The binder covered a patch on an archaeal PemK/MazF family toxin, the toxic partner in a type II toxin-antitoxin system. This surface was made up of a stretch of β-strand, a glycine-containing loop and the segment near the N-terminus. The binder was a nanobody of 114 residues, numbered here sequentially along its chain, as is the target. All structures and outcomes described were computed, not measured.

Target sequence: MADEPAFERGHVIWHDGLFKTTARPWFVLSDDGHPFHGEEYLVAGVTTTQRPDAIELSETGWVVGGLPEPSYVSPWFVTTLKHADIDQGIGMVTDDLSATVCETVRTYLS

Starting nanobody: QVQLVESGGGLVQAGGSLRLSCAASGSIANADVMGWYRQAPGKQRELVAAIFRLGLIKYADSVKGRFTLSRDNAKNTVYLQMNSLKPEDTAVYYCNVFNSKAYWGQGTQVTVSS

Predicted structure:
Amino acid sequence: MADEPAFERGHVIWHDGLFKTTARPWFVLSDDGHPFHGEEYLVAGVTTTQRPDAIELSETGWVVGGLPEPSYVSPWFVTTLKHADIDQGIGMVTDDLSATVCETVRTYLS
Amino acid sequence: QVQLVESGGGLVQAGGSLRLSCAASGSIANADVMGWYRQAPGKQRELVAAIFRLGLIKYADSVKGRFTLSRDNAKNTVYLQMNSLKPEDTAVYYCNVFNSKAYWGQGTQVTVSS
């Protein structure tokens, strides 16, 4: 696993969760500035529930890949995932959409 | 490293069919996502169809029921069967493989005449 390509900011990945009871997509917030990049990632949760201030992953916002249902990033729902626990990549979004997500997360921290 | 070569494009009358092929220089069995995108002049590139390693297939609404994506891992090849073609399907079609890095083919032109 040590030589697997790292995910980058703006990628969306799938994580089944412990015992596959909390499976969901996650939006990758961190990049190669993370001290453990390639092994761990800061991520924001993705859901199908449209909530105020959630950021839509619109069809035009995807560079590659996508999700089967309309989906939204929850910028308040931030955690760390280990690379070894990620089940697969889903795709990546445009730089503009990625910047919007990351800036929104940042506003909750300052 | 994966190299992708598209084939099967061409000129076809509306209502016709084409089958696009994308031959990969490596194994596509490990790719997280693979699929087809298209770009018409003056428009943004858009997803046509993608298949995910876990088995899900996503189609653009505009092609659902007309296009079928499939893969043959033994031949390292992804196929797009395009039926009931419309002039609006005219575009350059690109094969893509995503495995934390995106790999793109050179593109193949599909032109649908009215």

Each candidate was compared with the parent sequence, meaning the best design up to that point.

The first candidate carried D32N in CDR1, where the binder's Asp32 had rested against target Gln88 and Gly89 and hydrogen-bonded to the Gly89 backbone. The mutant's predicted binding was diminished. Asn32 made the same contacts, so these did not explain the loss, though the missing charge may have mattered.

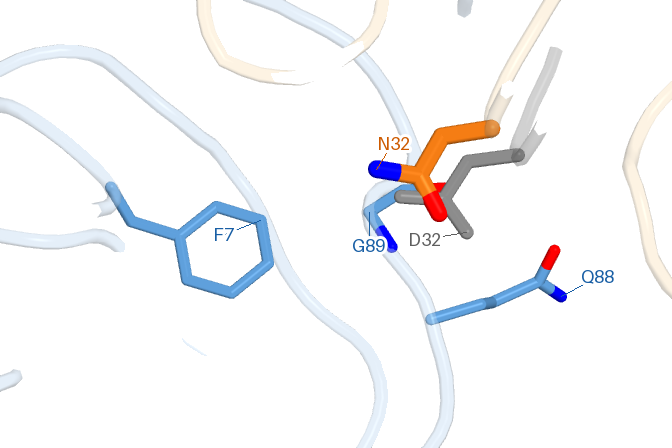
D32N beside target Gln88 and Gly89, with the old side chain gray, the new one orange and target residues blue. These views use one predicted model apiece and draw its polar contacts as dashes; the text goes by what most predictions agree on, which may be fewer bonds.

In CDR2, F52W replaced a phenylalanine that lay against target Gly65 and Ile90. The binder bearing it was predicted to outperform the parent sequence, and the mutation was kept. Trp52 touched Gly65, Gly66 and Gln88 and hydrogen-bonded to the Ile90 backbone. Glycines leave the main chain exposed, which probably suited a broad ring with an NH to donate.

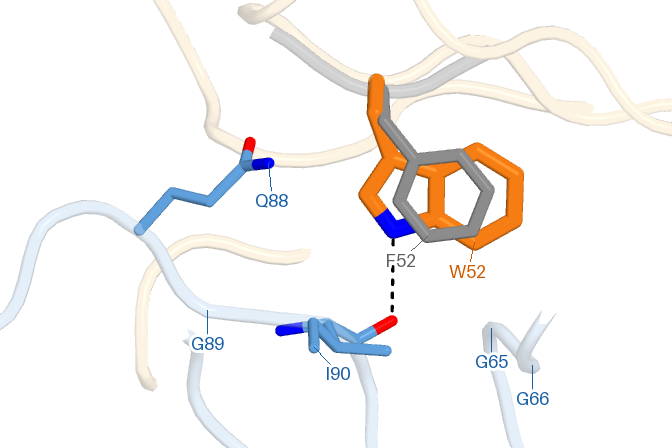
F52W with target Gly65, Gly66, Gln88 and Ile90.

D32F, R53Y and F98M came together. Asp32 and Arg53 had bonded to the target backbone at Gly89 and Asp87, while Phe98 in CDR3 had nestled among target His11, Val64 and Gly89 through Met92. Predicted binding afterward was far weaker. The complex could not be modelled with confidence, and no single mutation could be blamed.

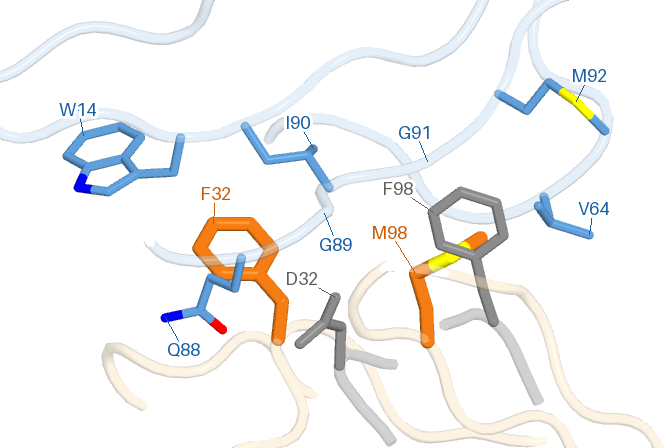
F98M and D32F with target Val64 and Gln88 through Met92.

The next candidate combined L54S, L56K and F98Y, altering the leucines that touched target Gln88 and Pro68 as well as Phe98. Computed affinity turned out much lower. Ser54 only grazed Gln88 and Lys56 found no lasting partner, although Tyr98 hydrogen-bonded to His11 and the Gly91 backbone. The new bonds may have been poor compensation for lost nonpolar contact.

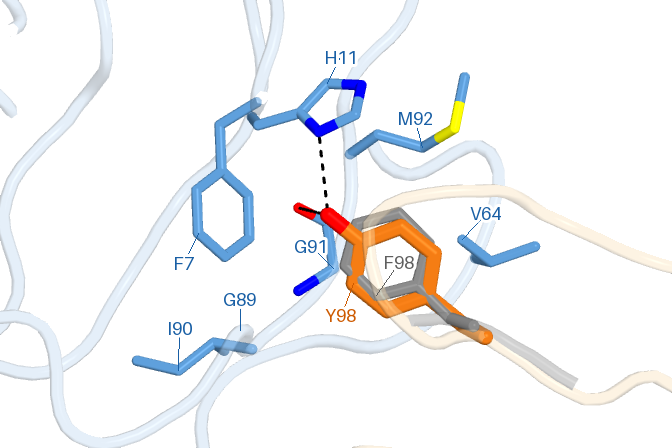
F98Y with target His11, Val64 and Gly89 through Met92.

D32W, L54F and S100K changed the binder's Asp32 and Leu54, both beside target Gln88, and Ser100, which met Pro5 and Phe7 and bonded to the Pro5 backbone. In the model, the trio seemed to diminish affinity sharply. Trp32 reached Phe7, Phe54 reached Trp14 and Lys100 formed a salt bridge with Glu4. However, the bonds to Gly89 and Pro5 vanished and Phe98 left Gly89, so the added bulk perhaps disturbed the fit.

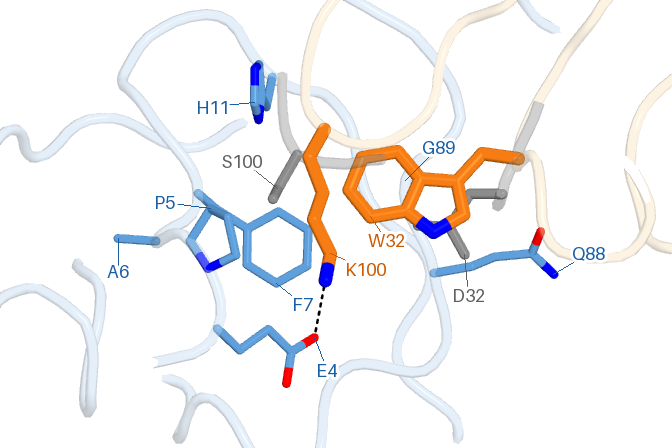
S100K and D32W with target Glu4, Pro5, Phe7, Gln88 and Gly89.

F98M, N99E and S100G rewrote a run of CDR3, including an asparagine that had merely brushed target Pro5. This mutant's predicted binding was greatly diminished. Met98 kept most of the phenylalanine's neighbors but lost Ile90, and Glu99 remained peripheral. Gly100 gave up Pro5 and Phe7 while its backbone bonded to His11. Loss of the ring or a looser loop could have been responsible.

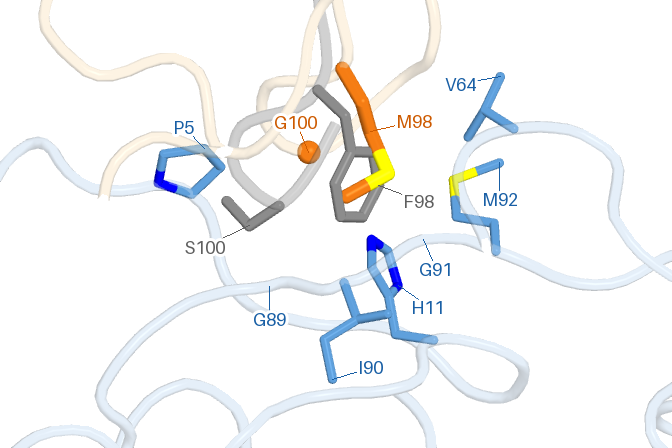
F98M and S100G with target Pro5, His11, Val64 and Met92.

L56F enlarged the CDR2 leucine that touched target Pro68. The resulting binder was predicted to outperform the parent sequence and took its place. Phe56 lay against both Leu67 and Pro68, while the binder's Trp52, Arg53 and Leu54 gained contact with Ile90, Gln88 and Trp14, respectively. Aromatic rings stack well on proline, and this one probably helped to seat CDR2.

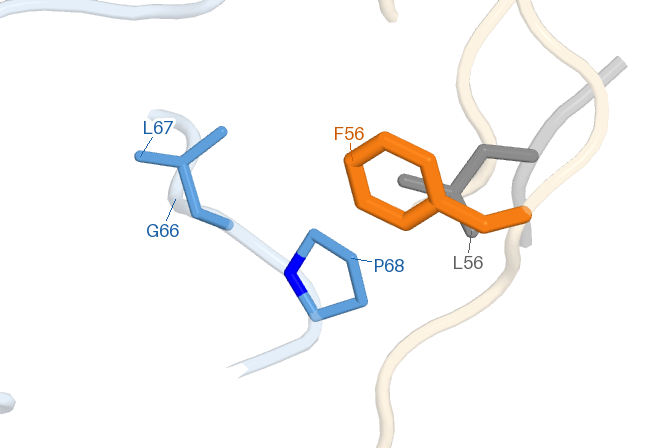
L56F with target Gly66, Leu67 and Pro68.

S100V removed the binder hydroxyl beside target Pro5 and Phe7. Modelled binding afterward was about the same, and the parent sequence was retained. Val100 touched Pro5, Ala6 and Phe7, and its backbone bonded to His11, apparently an even exchange for the serine's bond to Pro5.

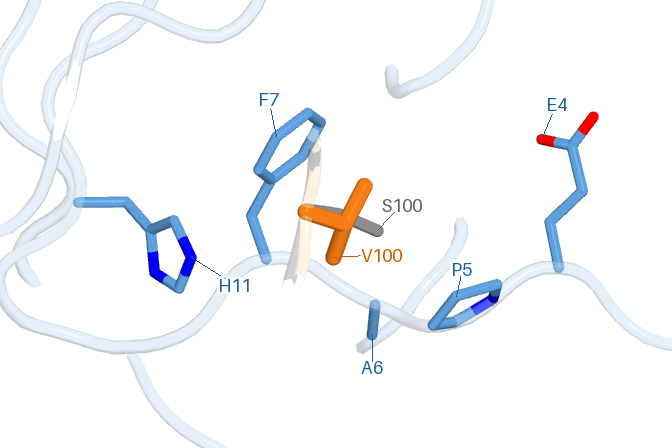
S100V with target Pro5, Ala6, Phe7 and His11.

F98A stripped away the ring that lay between target His11, Val64 and the Gly89 to Met92 strand. Predicted affinity turned out far lower. Ala98 scarcely reached Val64 and Met92, and the binder's Val33 and Tyr37 lost their contacts with Ile90 and Val64. The ring appeared to be an anchor on which other contacts depended.

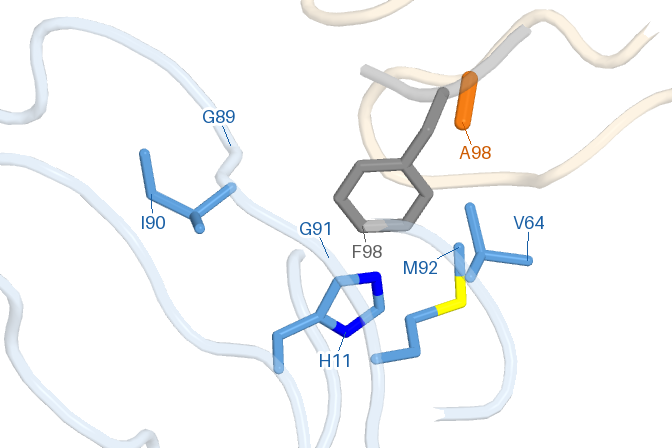
F98A with target His11, Val64 and Gly89 through Met92.

V33M, L54I and S100V were then combined. Val33 had touched target Ile90, Leu54 had met Trp14 and Gln88, and Ser100 had faced Pro5 and Phe7. The set seemed to enhance predicted affinity and was carried forward. Met33 only skimmed Val64, Gly65 and Ile90, Ile54 kept the leucine's contacts, and Val100 again bonded to His11. The binder's Asp32 added a backbone hydrogen bond to Gln88. Since S100V alone had been neutral, the gain probably involved the other mutations, singly or in combination.

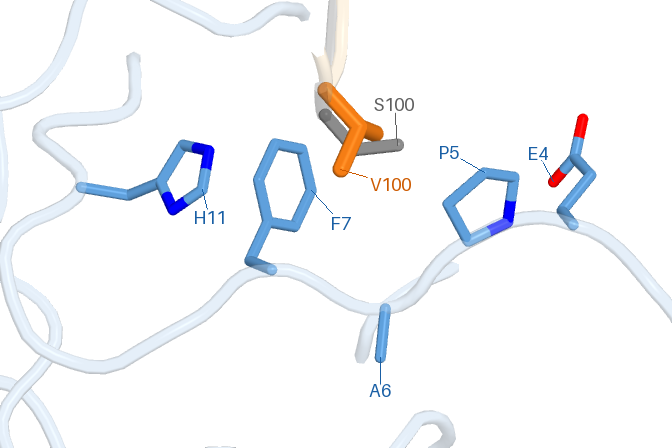
S100V with target Pro5, Phe7 and His11.

N96K lengthened a CDR3 residue that lay only loosely against target Val64. The mutant's computed binding was severely diminished. Lys96 touched Val64 and bonded to the Val63 backbone, but the binder shifted, separating its Tyr37 from Val64 and its Lys101 from Pro5. A long, charged side chain was probably hard to accommodate beside these valines.

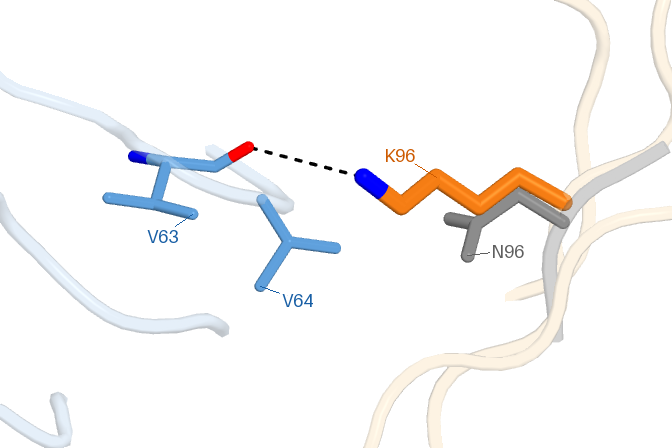
N96K with target Val63 and Val64.

A102P altered another CDR3 neighbor of target Val64. The binder bearing it was predicted to perform like the parent sequence, which stayed in place. Pro102 preserved the contact, though the adjacent Lys101 left Pro5. Either compact, nonpolar residue appeared adequate.

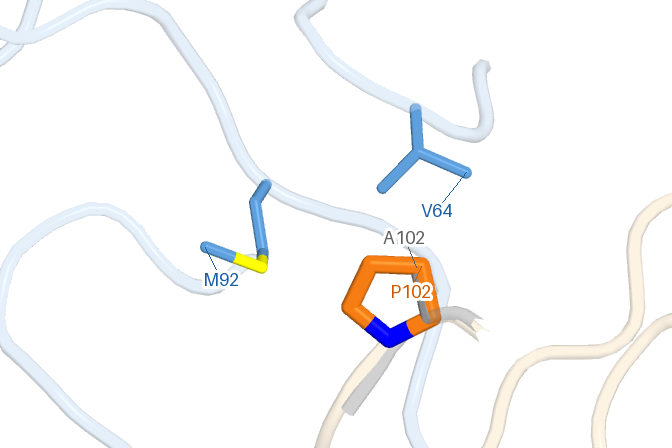
A102P with target Val64 and Met92.

V100A trimmed the valine that met target Pro5 and Phe7 and bonded through its backbone to His11. Expected binding afterward was essentially the same, and the mutation was not adopted. Ala100 touched only Pro5, and the binder's Tyr37 and Lys101 lost contact with Val64 and Pro5. The tolerance suggested that little depended on the valine's extra reach.

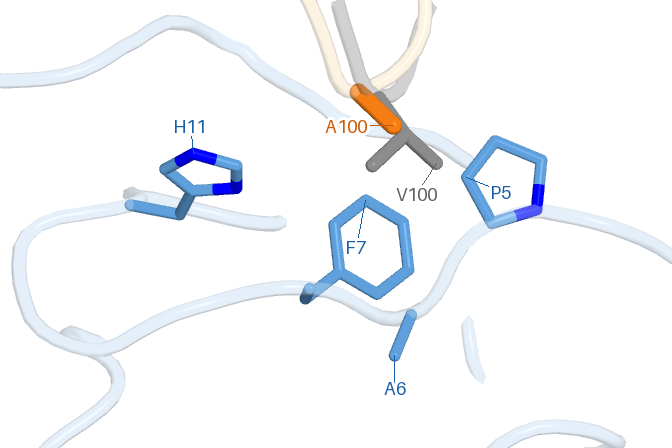
V100A with target Pro5, Phe7 and His11.

M33I, I54L and V100S changed the methionine near target Ile90 and restored the original residues facing Trp14 and Pro5. Predicted affinity turned out lower. Ile33 touched Ile90 and Ser100 regained its bond to Pro5, but Leu54 missed Trp14. The binder also lost the Asp32 bond to Gln88, the Tyr37 contact with Val64 and the Phe98 contact with Ile90. Given the tolerance at position 100, positions 33 and 54 were the likelier causes.

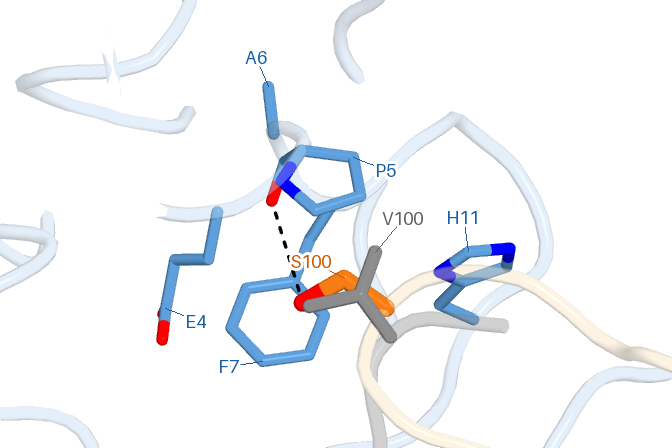
V100S with target Pro5, Phe7 and His11.

D32F, now on its own, replaced the aspartate that hydrogen-bonded to target Gln88 and Gly89. It seemed to diminish modelled affinity. Phe32 lay against both and reached Phe7, but made neither bond, and the binder's Arg53 lost side contact with Gln88. Together with D32N, this suggested that both hydrogen bonding and the carboxylate itself contributed.

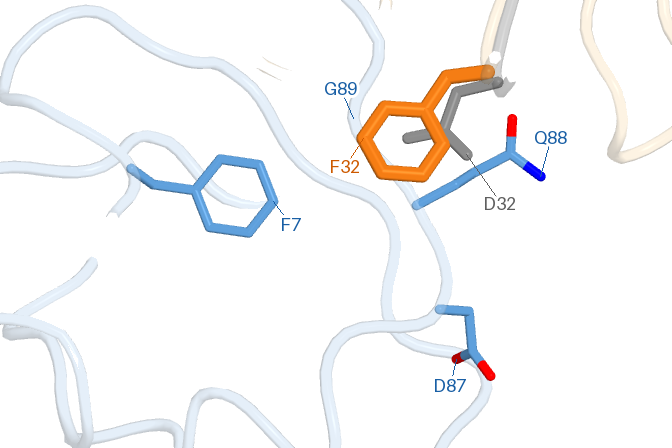
D32F with target Phe7, Gln88 and Gly89.

I54F put a ring where isoleucine had touched target Trp14 and Gln88 and bonded through its backbone to Gln88. The mutant's predicted binding was much diminished. Phe54 kept only a nonbonded contact with Gln88, and Asp32 lost its own bond to that residue. The ring was perhaps too large to let the binder settle against the strand.

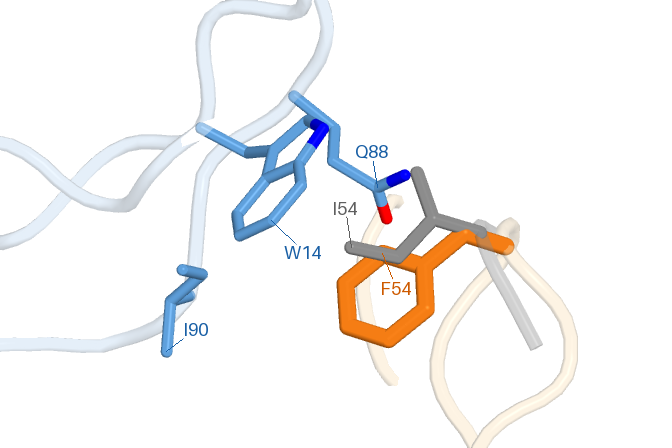
I54F with target Trp14, Gln88 and Ile90.

The best design overall carried V33M, F52W, L54I, L56F and S100V. It was predicted to bind far better than the starting nanobody, with a confidently modelled interface.

Final sequence: QVQLVESGGGLVQAGGSLRLSCAASGSIANADMMGWYRQAPGKQRELVAAIWRIGFIKYADSVKGRFTLSRDNAKNTVYLQMNSLKPEDTAVYYCNVFNVKAYWGQGTQVTVSS

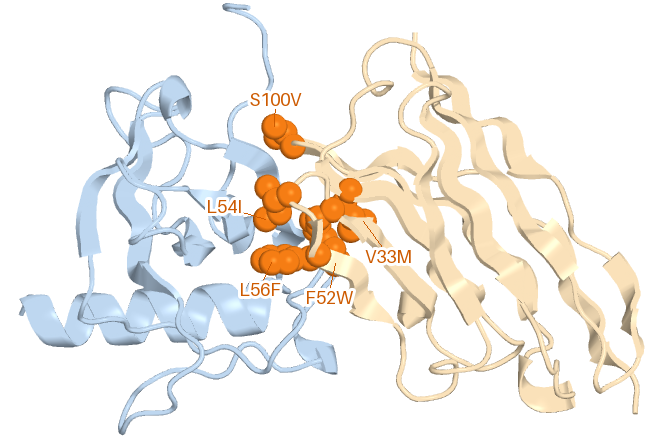
The final complex, with the target pale blue, the binder pale orange and side chains that differ from the start as orange spheres.

Against this target, the predictions favored aromatic side chains at three binder positions: Phe98 among target His11, Val64 and the strand, Trp52 across Gly65, Gly66 and Ile90, and Phe56 against Pro68 and Trp14. They favored Asp32 at the edge of the strand and an aliphatic residue at position 54, with isoleucine there and Met33 supported only as part of a set. The binder's Tyr37, Arg53 and Lys58 supplied further hydrogen bonds to the target backbone, and Lys58 paired with target Glu59, although none was varied alone. Position 100 accepted serine, valine or alanine, and position 102 alanine or proline. The predictions disfavored removing the ring at 98, replacing Asp32, and placing phenylalanine at 54 or lysine at 96. New polar contacts did not rescue candidates that gave up the close fit along the strand and loop.